# Substitutions in a minibinder against argininosuccinate lyase

The surface covered by the binder was an exposed β-strand edge and its neighboring loops on argininosuccinate lyase from Hyphomicrobiales. It offered free backbone hydrogen-bonding groups and a small hydrophobic patch bordered by acidic and basic side chains. The sequence used may represent one domain of the protein.

Target sequence: MLTARLLLACTTACVLAATPALAKDRRVDIVNASGYTITNFFASAVDEDSWEEDMLDDDTLKNGETLEADIDDGSDACMYDFKAVFSDGTVLVKRKVNVCEIGTFTFKP

Starting minibinder, 92 residues: QLEQRRQRMFEEFQRRLQQLQQELQQELQQQQQLQFILQRLPGGGIFLVIHPNRNGRPIRVRFEFDDDEDSDYQEDIDKAIRYMREEVLRNQ

Folding the sequences together gives this model.
């Protein structure tokens, strides 16, 4: 009883304790505090030549709302450019956001 | 020193923007004359308004950059010019 249960518990605990620590956490809360509605939001690694797909799709991000963005484009990059299109037609580009170090990014007025 | 860096970056943007304007006028085969109005923002970013000479809507683009005195702003300028070109061409 003692030897069989201890062996099984030990092996099971070792397997459950093995967590991958390989992926960087690139989840960022995008807070819109600009006073305008954001109609489109893009994030692309600074080494990329083009923007990825719109993270809002058909939705918008109203003033005071937060988008929980998972910036996982299959790379291990941390430095990203952001593009937001606002309801007044203005395009904002923010260069070199370190999405591995921040948990929240705020668009301000 | 930070203000001097911002001013040098802004002057380089002005030069590259003039080059971009000439290139775009050639590419678009000039039924549309582009007017560029460039403003330096208080935080070191730039704001650009592009007016087509005729029936087009103005294109408004704002760029915000890091104010890191040690960074090479030439890459920021190159990227900003490319993004501005893309926005103009997308609105044709």
């Amino acid at each position: 009883m003692l030897t069989a249960r201890l062996l099984l518990a030990c092996t099971t605990a070792c397997v459950l304790a093995a967590t991958p620590a390989l992926a960087k956490d690139r989840r960022v809360d995008i807070v819109n505090a600009s006073g305008y509605t954001i109609t489109n939001f893009f994030a692309s690694a600074v080494d990329e030549d083009s923007w990825e797909e719109d993270m809002l799709d058909d939705d918008t991000l109203k003033n005071g709302e937060t988008l929980e963005a998972d910036i996982d484009d299959g790379s291990d990059a941390c430095m990203y450019d952001f593009k937001a299109v606002f309801s007044d037609g203005t395009v904002l580009v923010k260069r070199k956001v370190n999405v591995c170090e921040i948990g929240t990014f705020t668009f301000k007025p | 020193q930070l203000e001097q860096r911002r001013q040098r970056m802004f002057e380089e943007f002005q030069r590259r923007l003039q080059q971009l304007q000439q290139e775009l006028q050639q590419e678009l085969q000039q039924q549309q004359q582009l007017q560029f109005i460039l403003q330096r923002l208080p935080g070191g970013g730039i704001f650009l308004v592009i007016h087509p000479n005729r029936n087009g809507r103005p294109i408004r683009v704002r760029f915000e950059f890091d104010d890191d005195e040690d960074s090479d702003y030439q890459e920021d300028i190159d990227k900003a010019i490319r993004y501005m070109r893309e926005e103009v061409l997308r609105n044709q």

All structures and binding outcomes reported here came from computation, and none was measured.

In the starting model, binder strand 3 paired with the backbone of target V91, V93 and R95 through R60, R62 and E64. Binder helix 2 lay alongside, reaching target W51, D81, K83, R95 and K96. Each mutant was made from the running best, initially this starting design, and compared with it.

## 1. L34->M

Binder L34, a loop residue with no steady contact with the target, was replaced by methionine. Predicted binding was stronger, and the mutant became the running best. M34 also stayed off the target, while binder R60 lost a hydrogen bond to target T90. The contacts did not explain the gain.

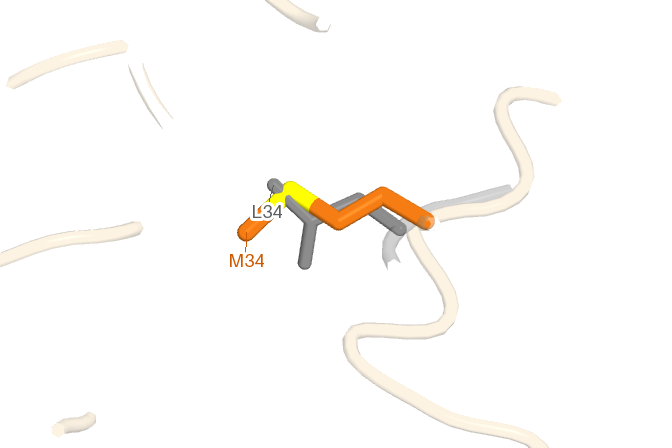
The L34->M site, with the old side chain gray and the new one orange; target residues, blue in the close-ups, were too distant to be drawn here. Throughout, dashed lines are the polar contacts of just the one model drawn; only those that persist from model to model count as bonds in the text.

## 2. R62->L and E64->Q

Binder R62 and E64, both in strand 3, paired with the target backbone and rested against target L92. The calculation disfavored this mutant. The pairing and the L92 contacts survived, and Q64 also touched target K94. Removing the two charges may have cost electrostatic support, such as attraction between E64 and K94, but the substitutions were not tested separately.

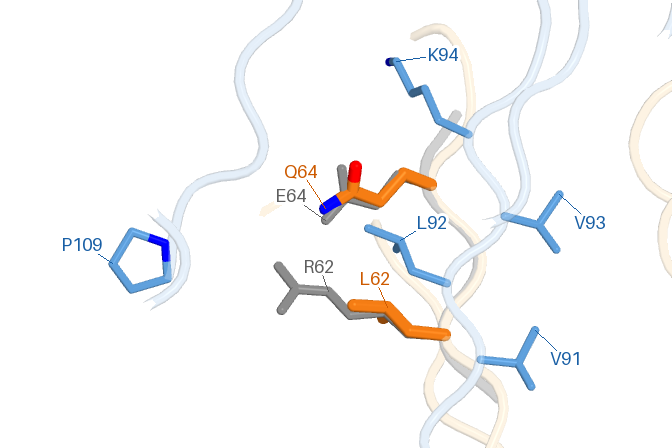
R62->L and E64->Q beside target V91, L92, V93, K94 and P109.

## 3. F63->Y and E64->A

In strand 3, binder F63 lay against target V93, while E64 touched target L92 and made backbone hydrogen bonds to V93 and R95. The mutant was a much poorer predicted binder. It could not be placed reliably on the target, so no new contacts could be assigned. An added hydroxyl at a hydrophobic contact and alanine's low strand propensity were both possible causes.

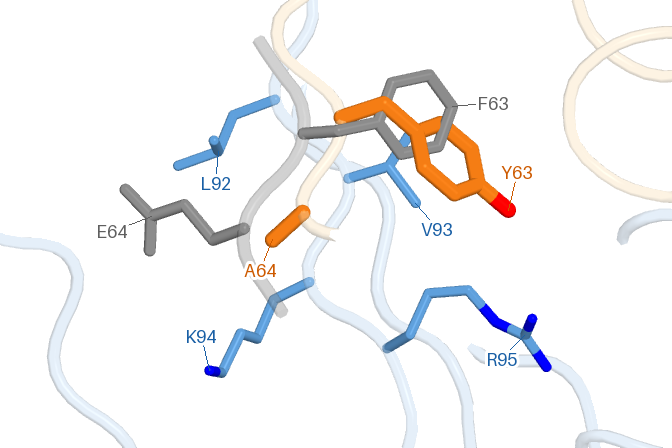
F63->Y and E64->A with target L92, V93, K94 and R95.

## 4. R62->Y and D66->W

Aromatic residues replaced binder R62, which lay on target L92, and loop residue D66, which only grazed target K94. The predicted effect was negative. Y62 covered target T90 and L92, W66 leaned on K94, and binder E64 gained a salt bridge to K94. However, the salt bridge from binder E75 to target K96 disappeared, a loss that may have outweighed the added packing.

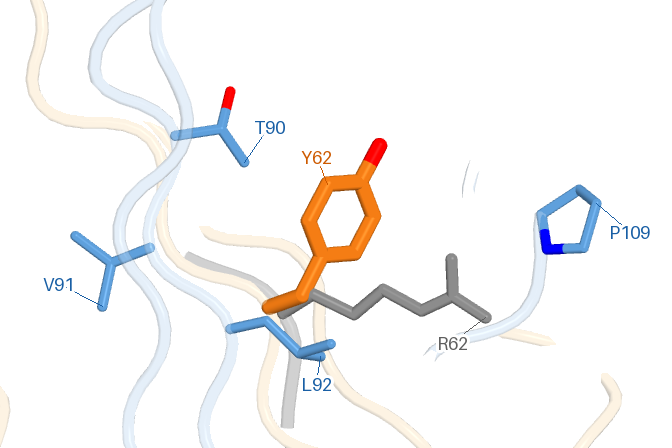
R62->Y near target T90, V91, L92 and P109.

## 5. I50->V and R90->A

Neither binder I50 in strand 2 nor R90 in helix 2 consistently touched the target in the running best. The calculation favored the mutant, and both substitutions were carried forward. The new residues made no steady contacts either, although binder E64 now lay against target K94. R90 had been close to target K83 in the starting model, so removing its positive charge may have eased repulsion. A contribution from V50 could not be excluded.

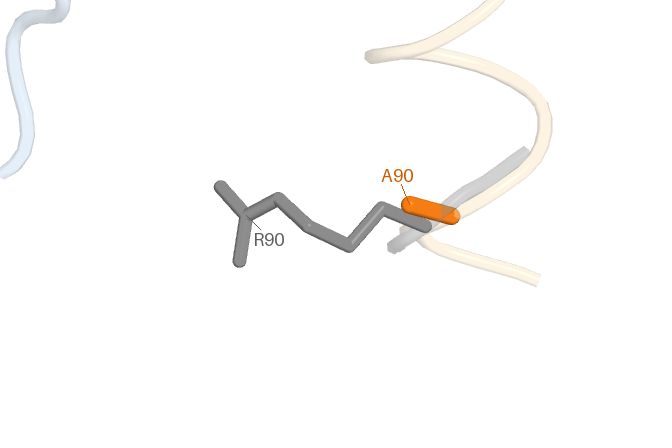
The R90->A site, with no target residue near enough to be drawn.

## 6. R60->K and Y83->L

Binder R60 in strand 3 hydrogen-bonded to target T90 and the backbone of D88. Binder Y83 in helix 2 sat against target W51 and V93 and hydrogen-bonded to D81. With lysine and leucine in their places, predicted binding was much weaker.

K60 kept its backbone pairing and touched T90, and L83 still reached W51 and V93, but the side-chain hydrogen bonds were gone. Binder V61 also lost contact with target V91. Conserving charge and hydrophobicity was apparently not enough, although the cost could not be divided between the two sites.

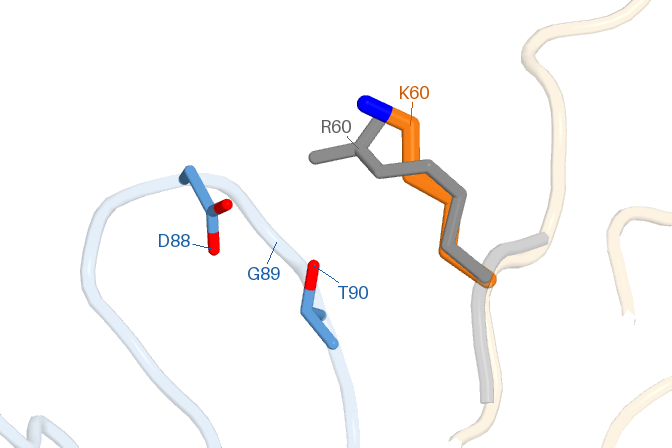
R60->K next to target D88, G89 and T90.

## 7. F63->Y

Binder F63, in contact with target V93, was changed to tyrosine alone. The predicted effect was strongly negative. Y63 touched both V93 and target R95, while binder F65 lost its contact with R95. In this version of the binder, the extra hydroxyl probably could not be accommodated without disturbing the neighboring packing.

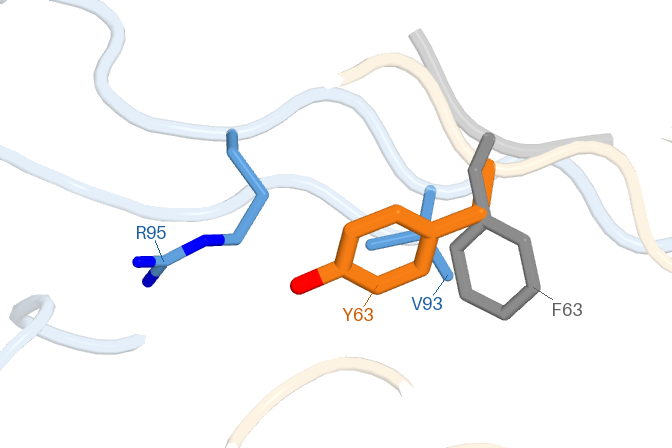
F63->Y with target V93 and R95.

## 8. R60->T and Y83->F

This mutant shortened binder R60, which hydrogen-bonded to target D88 and T90, and removed the hydroxyl that linked binder Y83 to target D81. It was strongly disfavored by the calculation. T60 retained backbone pairing and touched T90, but made neither side-chain hydrogen bond. F83 contacted target K83 instead of W51 and V93, and binder K79 formed a salt bridge with D81. The tyrosine hydroxyl may have served to position the ring, though the loss of R60 could also have accounted for the result.

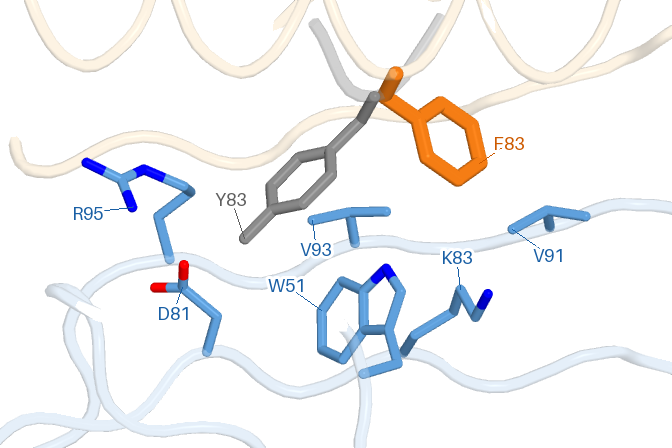
Y83->F among target W51, D81, K83, V91, V93 and R95.

## 9. K79->R and Y83->A

Binder K79 in helix 2 hydrogen-bonded to the backbone of target V46 and E48 and ran alongside R95. One turn away, binder Y83 engaged target W51, D81 and V93. Predicted binding was far weaker after the two substitutions, and no dependable bound arrangement emerged. Alanine probably left the hydrophobic patch uncovered, and the bulkier arginine may have fitted the target loop poorly.

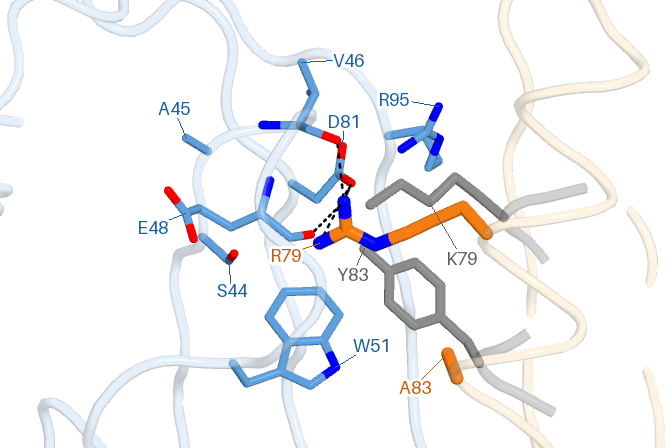
K79->R and Y83->A with nearby target residues, including V46, E48, W51, D81 and R95.

## 10. E64->V and Y83->P

Valine replaced binder E64, which paired with the target backbone and touched L92 and K94. Proline replaced binder Y83, the partner of target W51, D81 and V93. The result was a far poorer predicted binder whose position on the target was uncertain. Proline lacks a backbone amide hydrogen and probably distorted helix 2 as well as removing the ring. The valine's share of the loss was unknown.

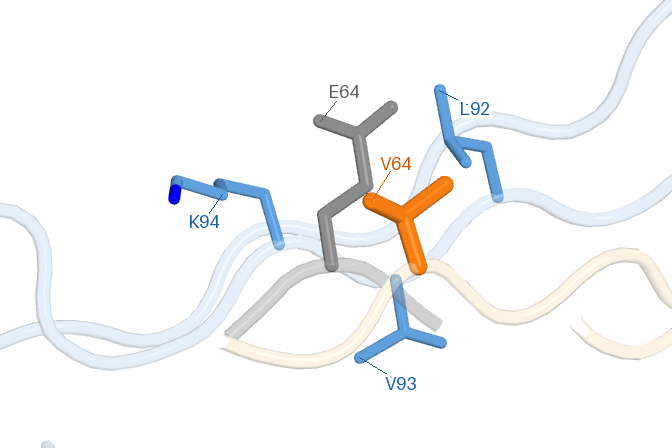
E64->V beside target L92, V93 and K94.

## 11. S71->N and A80->S

Binder S71, in a loop, and A80, in helix 2, had no lasting target contacts. The predicted effect of replacing them was positive, and this mutant became the running best. N71 hydrogen-bonded to target K96, S80 made no steady contact, and binder K79 gained a salt bridge to target D81. The longer reach of asparagine or a small shift of the helix could have been responsible.

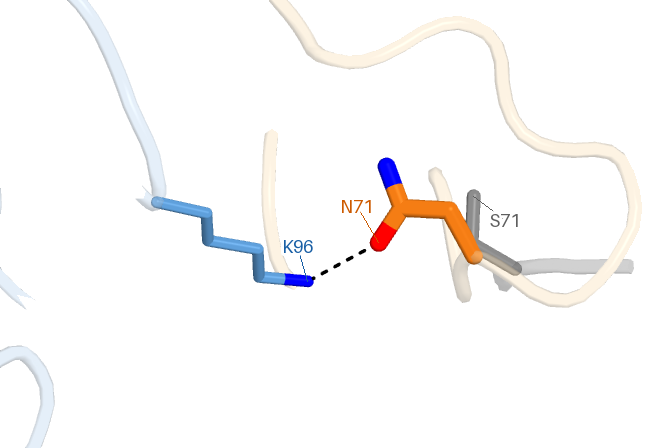
S71->N with target K96.

## 12. I77->V and M84->L

Two hydrophobic residues in binder helix 2, I77 and M84, were exchanged for similar ones. Neither had been in steady contact with the target. The mutant was a better predicted binder, and both substitutions were kept. V77 and L84 also stayed off the target, but binder F65 gained a backbone hydrogen bond to target K94. Repacking within the binder may have adjusted how the end of strand 3 met the target.

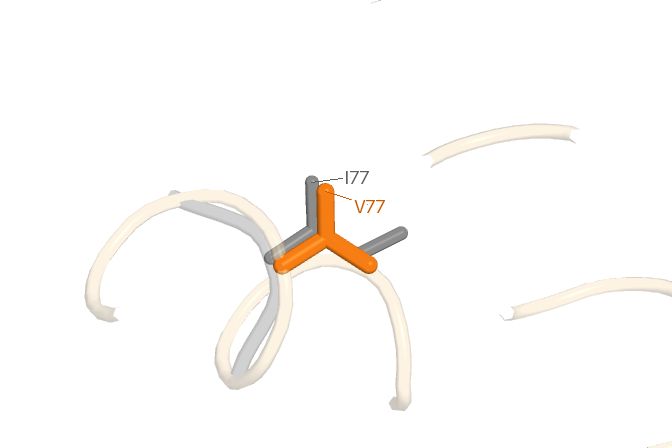
The I77->V site, with no target residue within drawing distance.

## 13. F47->E and N91->H

Binder F47 in strand 2 brushed target T90, and N91 near the end of helix 2 had no regular target partner. Predicted binding was essentially unchanged by the substitutions, so the running best was retained. Neither new residue engaged the target. Binder R62 gained contact with T90 while F65 lost its hydrogen bond to target K94, changes that may have offset each other.

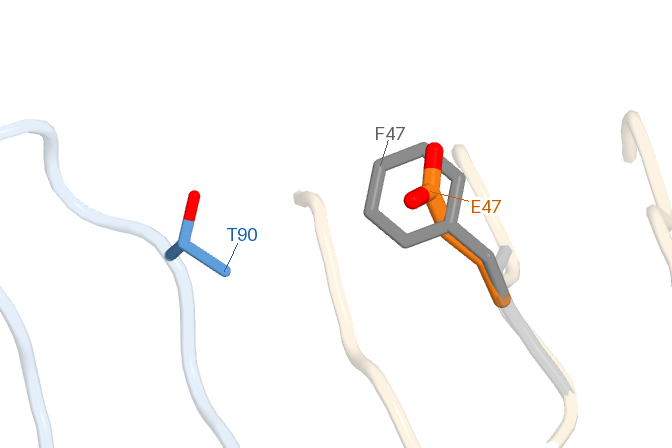
F47->E near target T90.

## 14. I46->L and F63->Y

Leucine replaced binder I46, a strand 2 residue without steady target contact, and tyrosine replaced F63 against target V93. The predicted effect was about neutral, and neither was carried forward. Y63 touched V93 without reaching target R95, and L46 stayed off the target. Binder E86 gained contact with target S50, while binder R60 and E87 lost packing against target T90 and V91, respectively, and F65 lost its bond to target K94.

Unlike in mutant 7, F65 kept its contact with R95. Either L46 or the substitutions accepted since then may have made room for the hydroxyl.

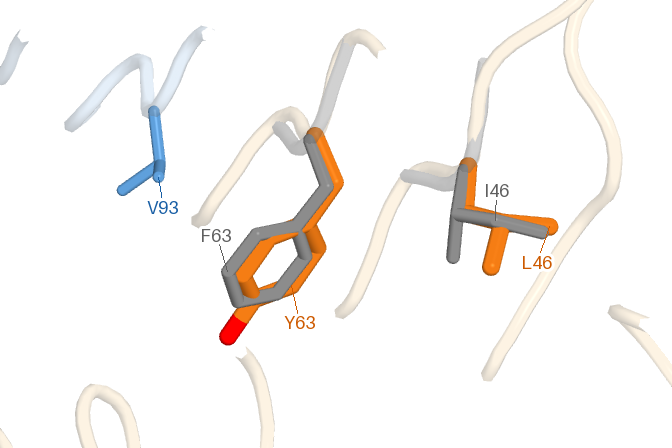
I46->L and F63->Y with target V93.

## 15. F65->R and E87->L

Binder loop residue F65 lay against target R95 and made a backbone hydrogen bond to K94. Binder E87 in helix 2 formed a salt bridge with target K83 and touched V91. Predicted binding was weaker in the mutant.

R65 only skimmed K94 and R95, and L87 kept the V91 contact without the salt bridge. Binder D70 gained a salt bridge to target K96, but binder K79 lost its bridge to target D81, and binder E64 no longer rested on K94. Both substitutions made the binder more positive opposite basic target residues, a plausible source of the decline.

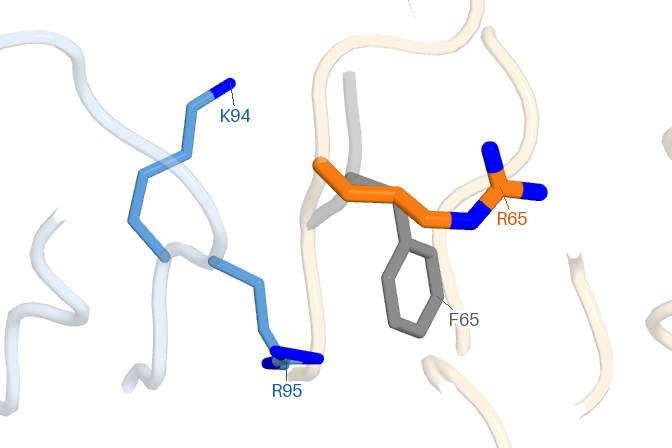
F65->R beside target K94 and R95.

## 16. E75->D and E87->R

In helix 2, binder E75 and E87 formed salt bridges with target K96 and K83, respectively. Shortening the first and reversing the charge of the second was disfavored by the calculation. Both bridges were lost, leaving D75 and R87 in marginal contact with target K96 and V91. Binder D76 and S80 rearranged around target R95, binder Y83 came off target W51, and binder F65 lost its bond to target K94. The two glutamates may have helped hold the helix in place.

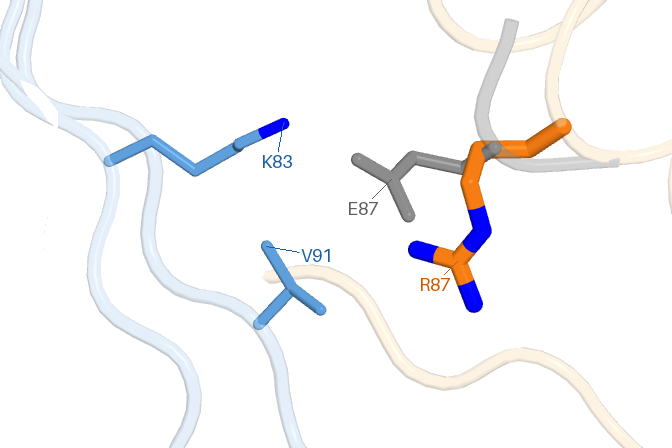
E87->R with target K83 and V91.

## 17. L48->V and F63->Y

Binder L48 in strand 2, which had no steady target contact, became valine, and F63 on target V93 became tyrosine. The calculation showed no clear preference, and the running best stood. V48 remained off the target and Y63 kept the V93 contact, while binder R60 and E87 lost packing against target T90 and V91. Tyrosine had now been tolerated with two different partner substitutions, suggesting that the shared changes from mutants 11 and 12 helped accommodate it.

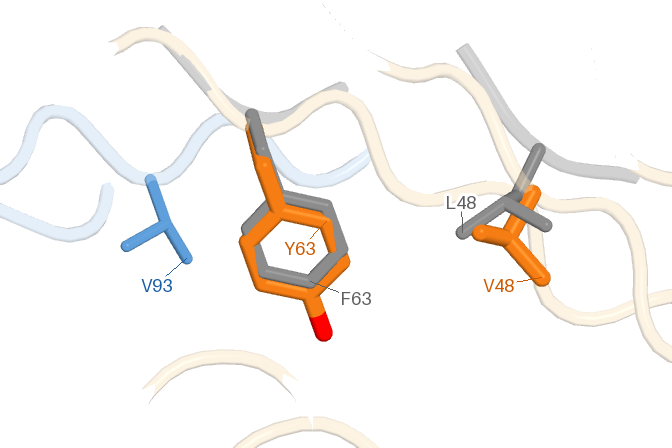
L48->V and F63->Y with target V93.

## 18. S80->R and E87->D

Binder S80 lightly touched target R95, and binder E87 contacted target K83 and V91. The predicted effect of these helix 2 substitutions was large and negative. R80 lay along R95 and hydrogen-bonded to the backbone of target V93, while D87 kept the K83 salt bridge but lost V91. Although binder E75 gained a bridge to R95, binder E64 lost its backbone bond to V93 and its contact with target K94, and binder V61 separated from V91. The long arginine may have intruded on the strand pairing, with the shorter aspartate possibly adding to the cost.

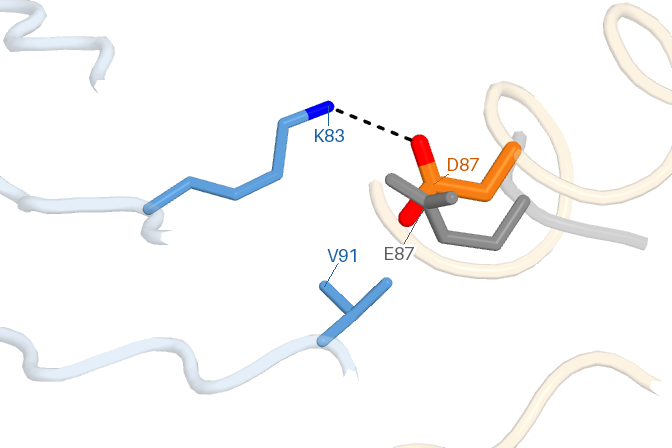
E87->D next to target K83 and V91.

## 19. F63->P and F65->Y

Binder F63 rested on target V93, and binder F65 engaged target K94 and R95. With proline and tyrosine at these sites, predicted binding was much weaker, and the complex could not be modelled with confidence. Proline in the middle of strand 3 probably disrupted the geometry needed for pairing, although the effect of Y65 was not isolated.

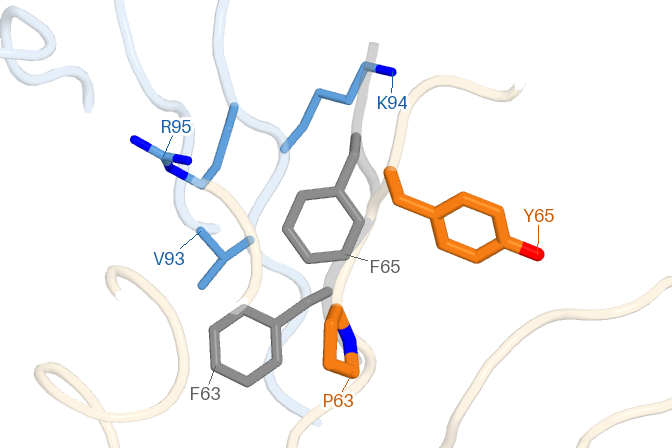
F63->P and F65->Y with target V93, K94 and R95.

## The final design

The best design overall was mutant 12, which carried L34->M, I50->V, S71->N, I77->V, A80->S, M84->L and R90->A. It was a far better predicted binder than the starting design, and its interface was modelled with confidence.

Final sequence: QLEQRRQRMFEEFQRRLQQLQQELQQELQQQQQMQFILQRLPGGGIFLVVHPNRNGRPIRVRFEFDDDEDNDYQEDVDKSIRYLREEVLANQ

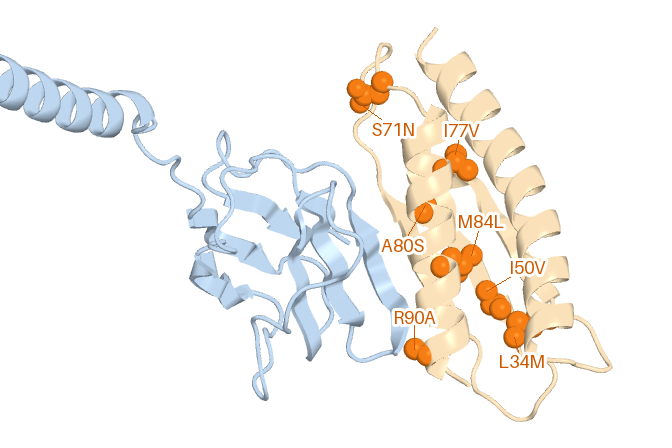
The final complex, with the target pale blue, the binder pale orange and the side chains that differ from the start shown as orange spheres.

## What the predictions favored at this site

The predictions favored an intact binder strand from positions 60 to 64, paired with the backbone of target V91, V93 and R95. The preferred side chains were arginine at 60 for target D88 and T90, arginine and glutamate at 62 and 64 over target L92, and phenylalanine at 63 and 65 against target V93 and R95. Tyrosine at 63 was at best neutral, and its effect depended on the surrounding sequence.

On helix 2, the favored pattern was acidic E75 and D76 facing target R95 and K96, lysine at 79 reaching the target loop and D81, and glutamate at 87 spanning target K83 and V91. Binder Y83 supplied both a ring for target W51 and V93 and a hydroxyl for D81. Every mutant lacking it was a much poorer predicted binder, although each carried a second substitution, a limit that applied to most of these assignments.

The calculation disfavored mutants with proline in the contacting strand or helix, a bulky residue at 80, shorter side chains at 60, 83 or 87, or added positive charge opposite the target's basic residues. Extra contacts alone did not ensure a gain. All predicted improvements came from modest changes outside the main contacts that left the strand pairing and its supporting side chains in place.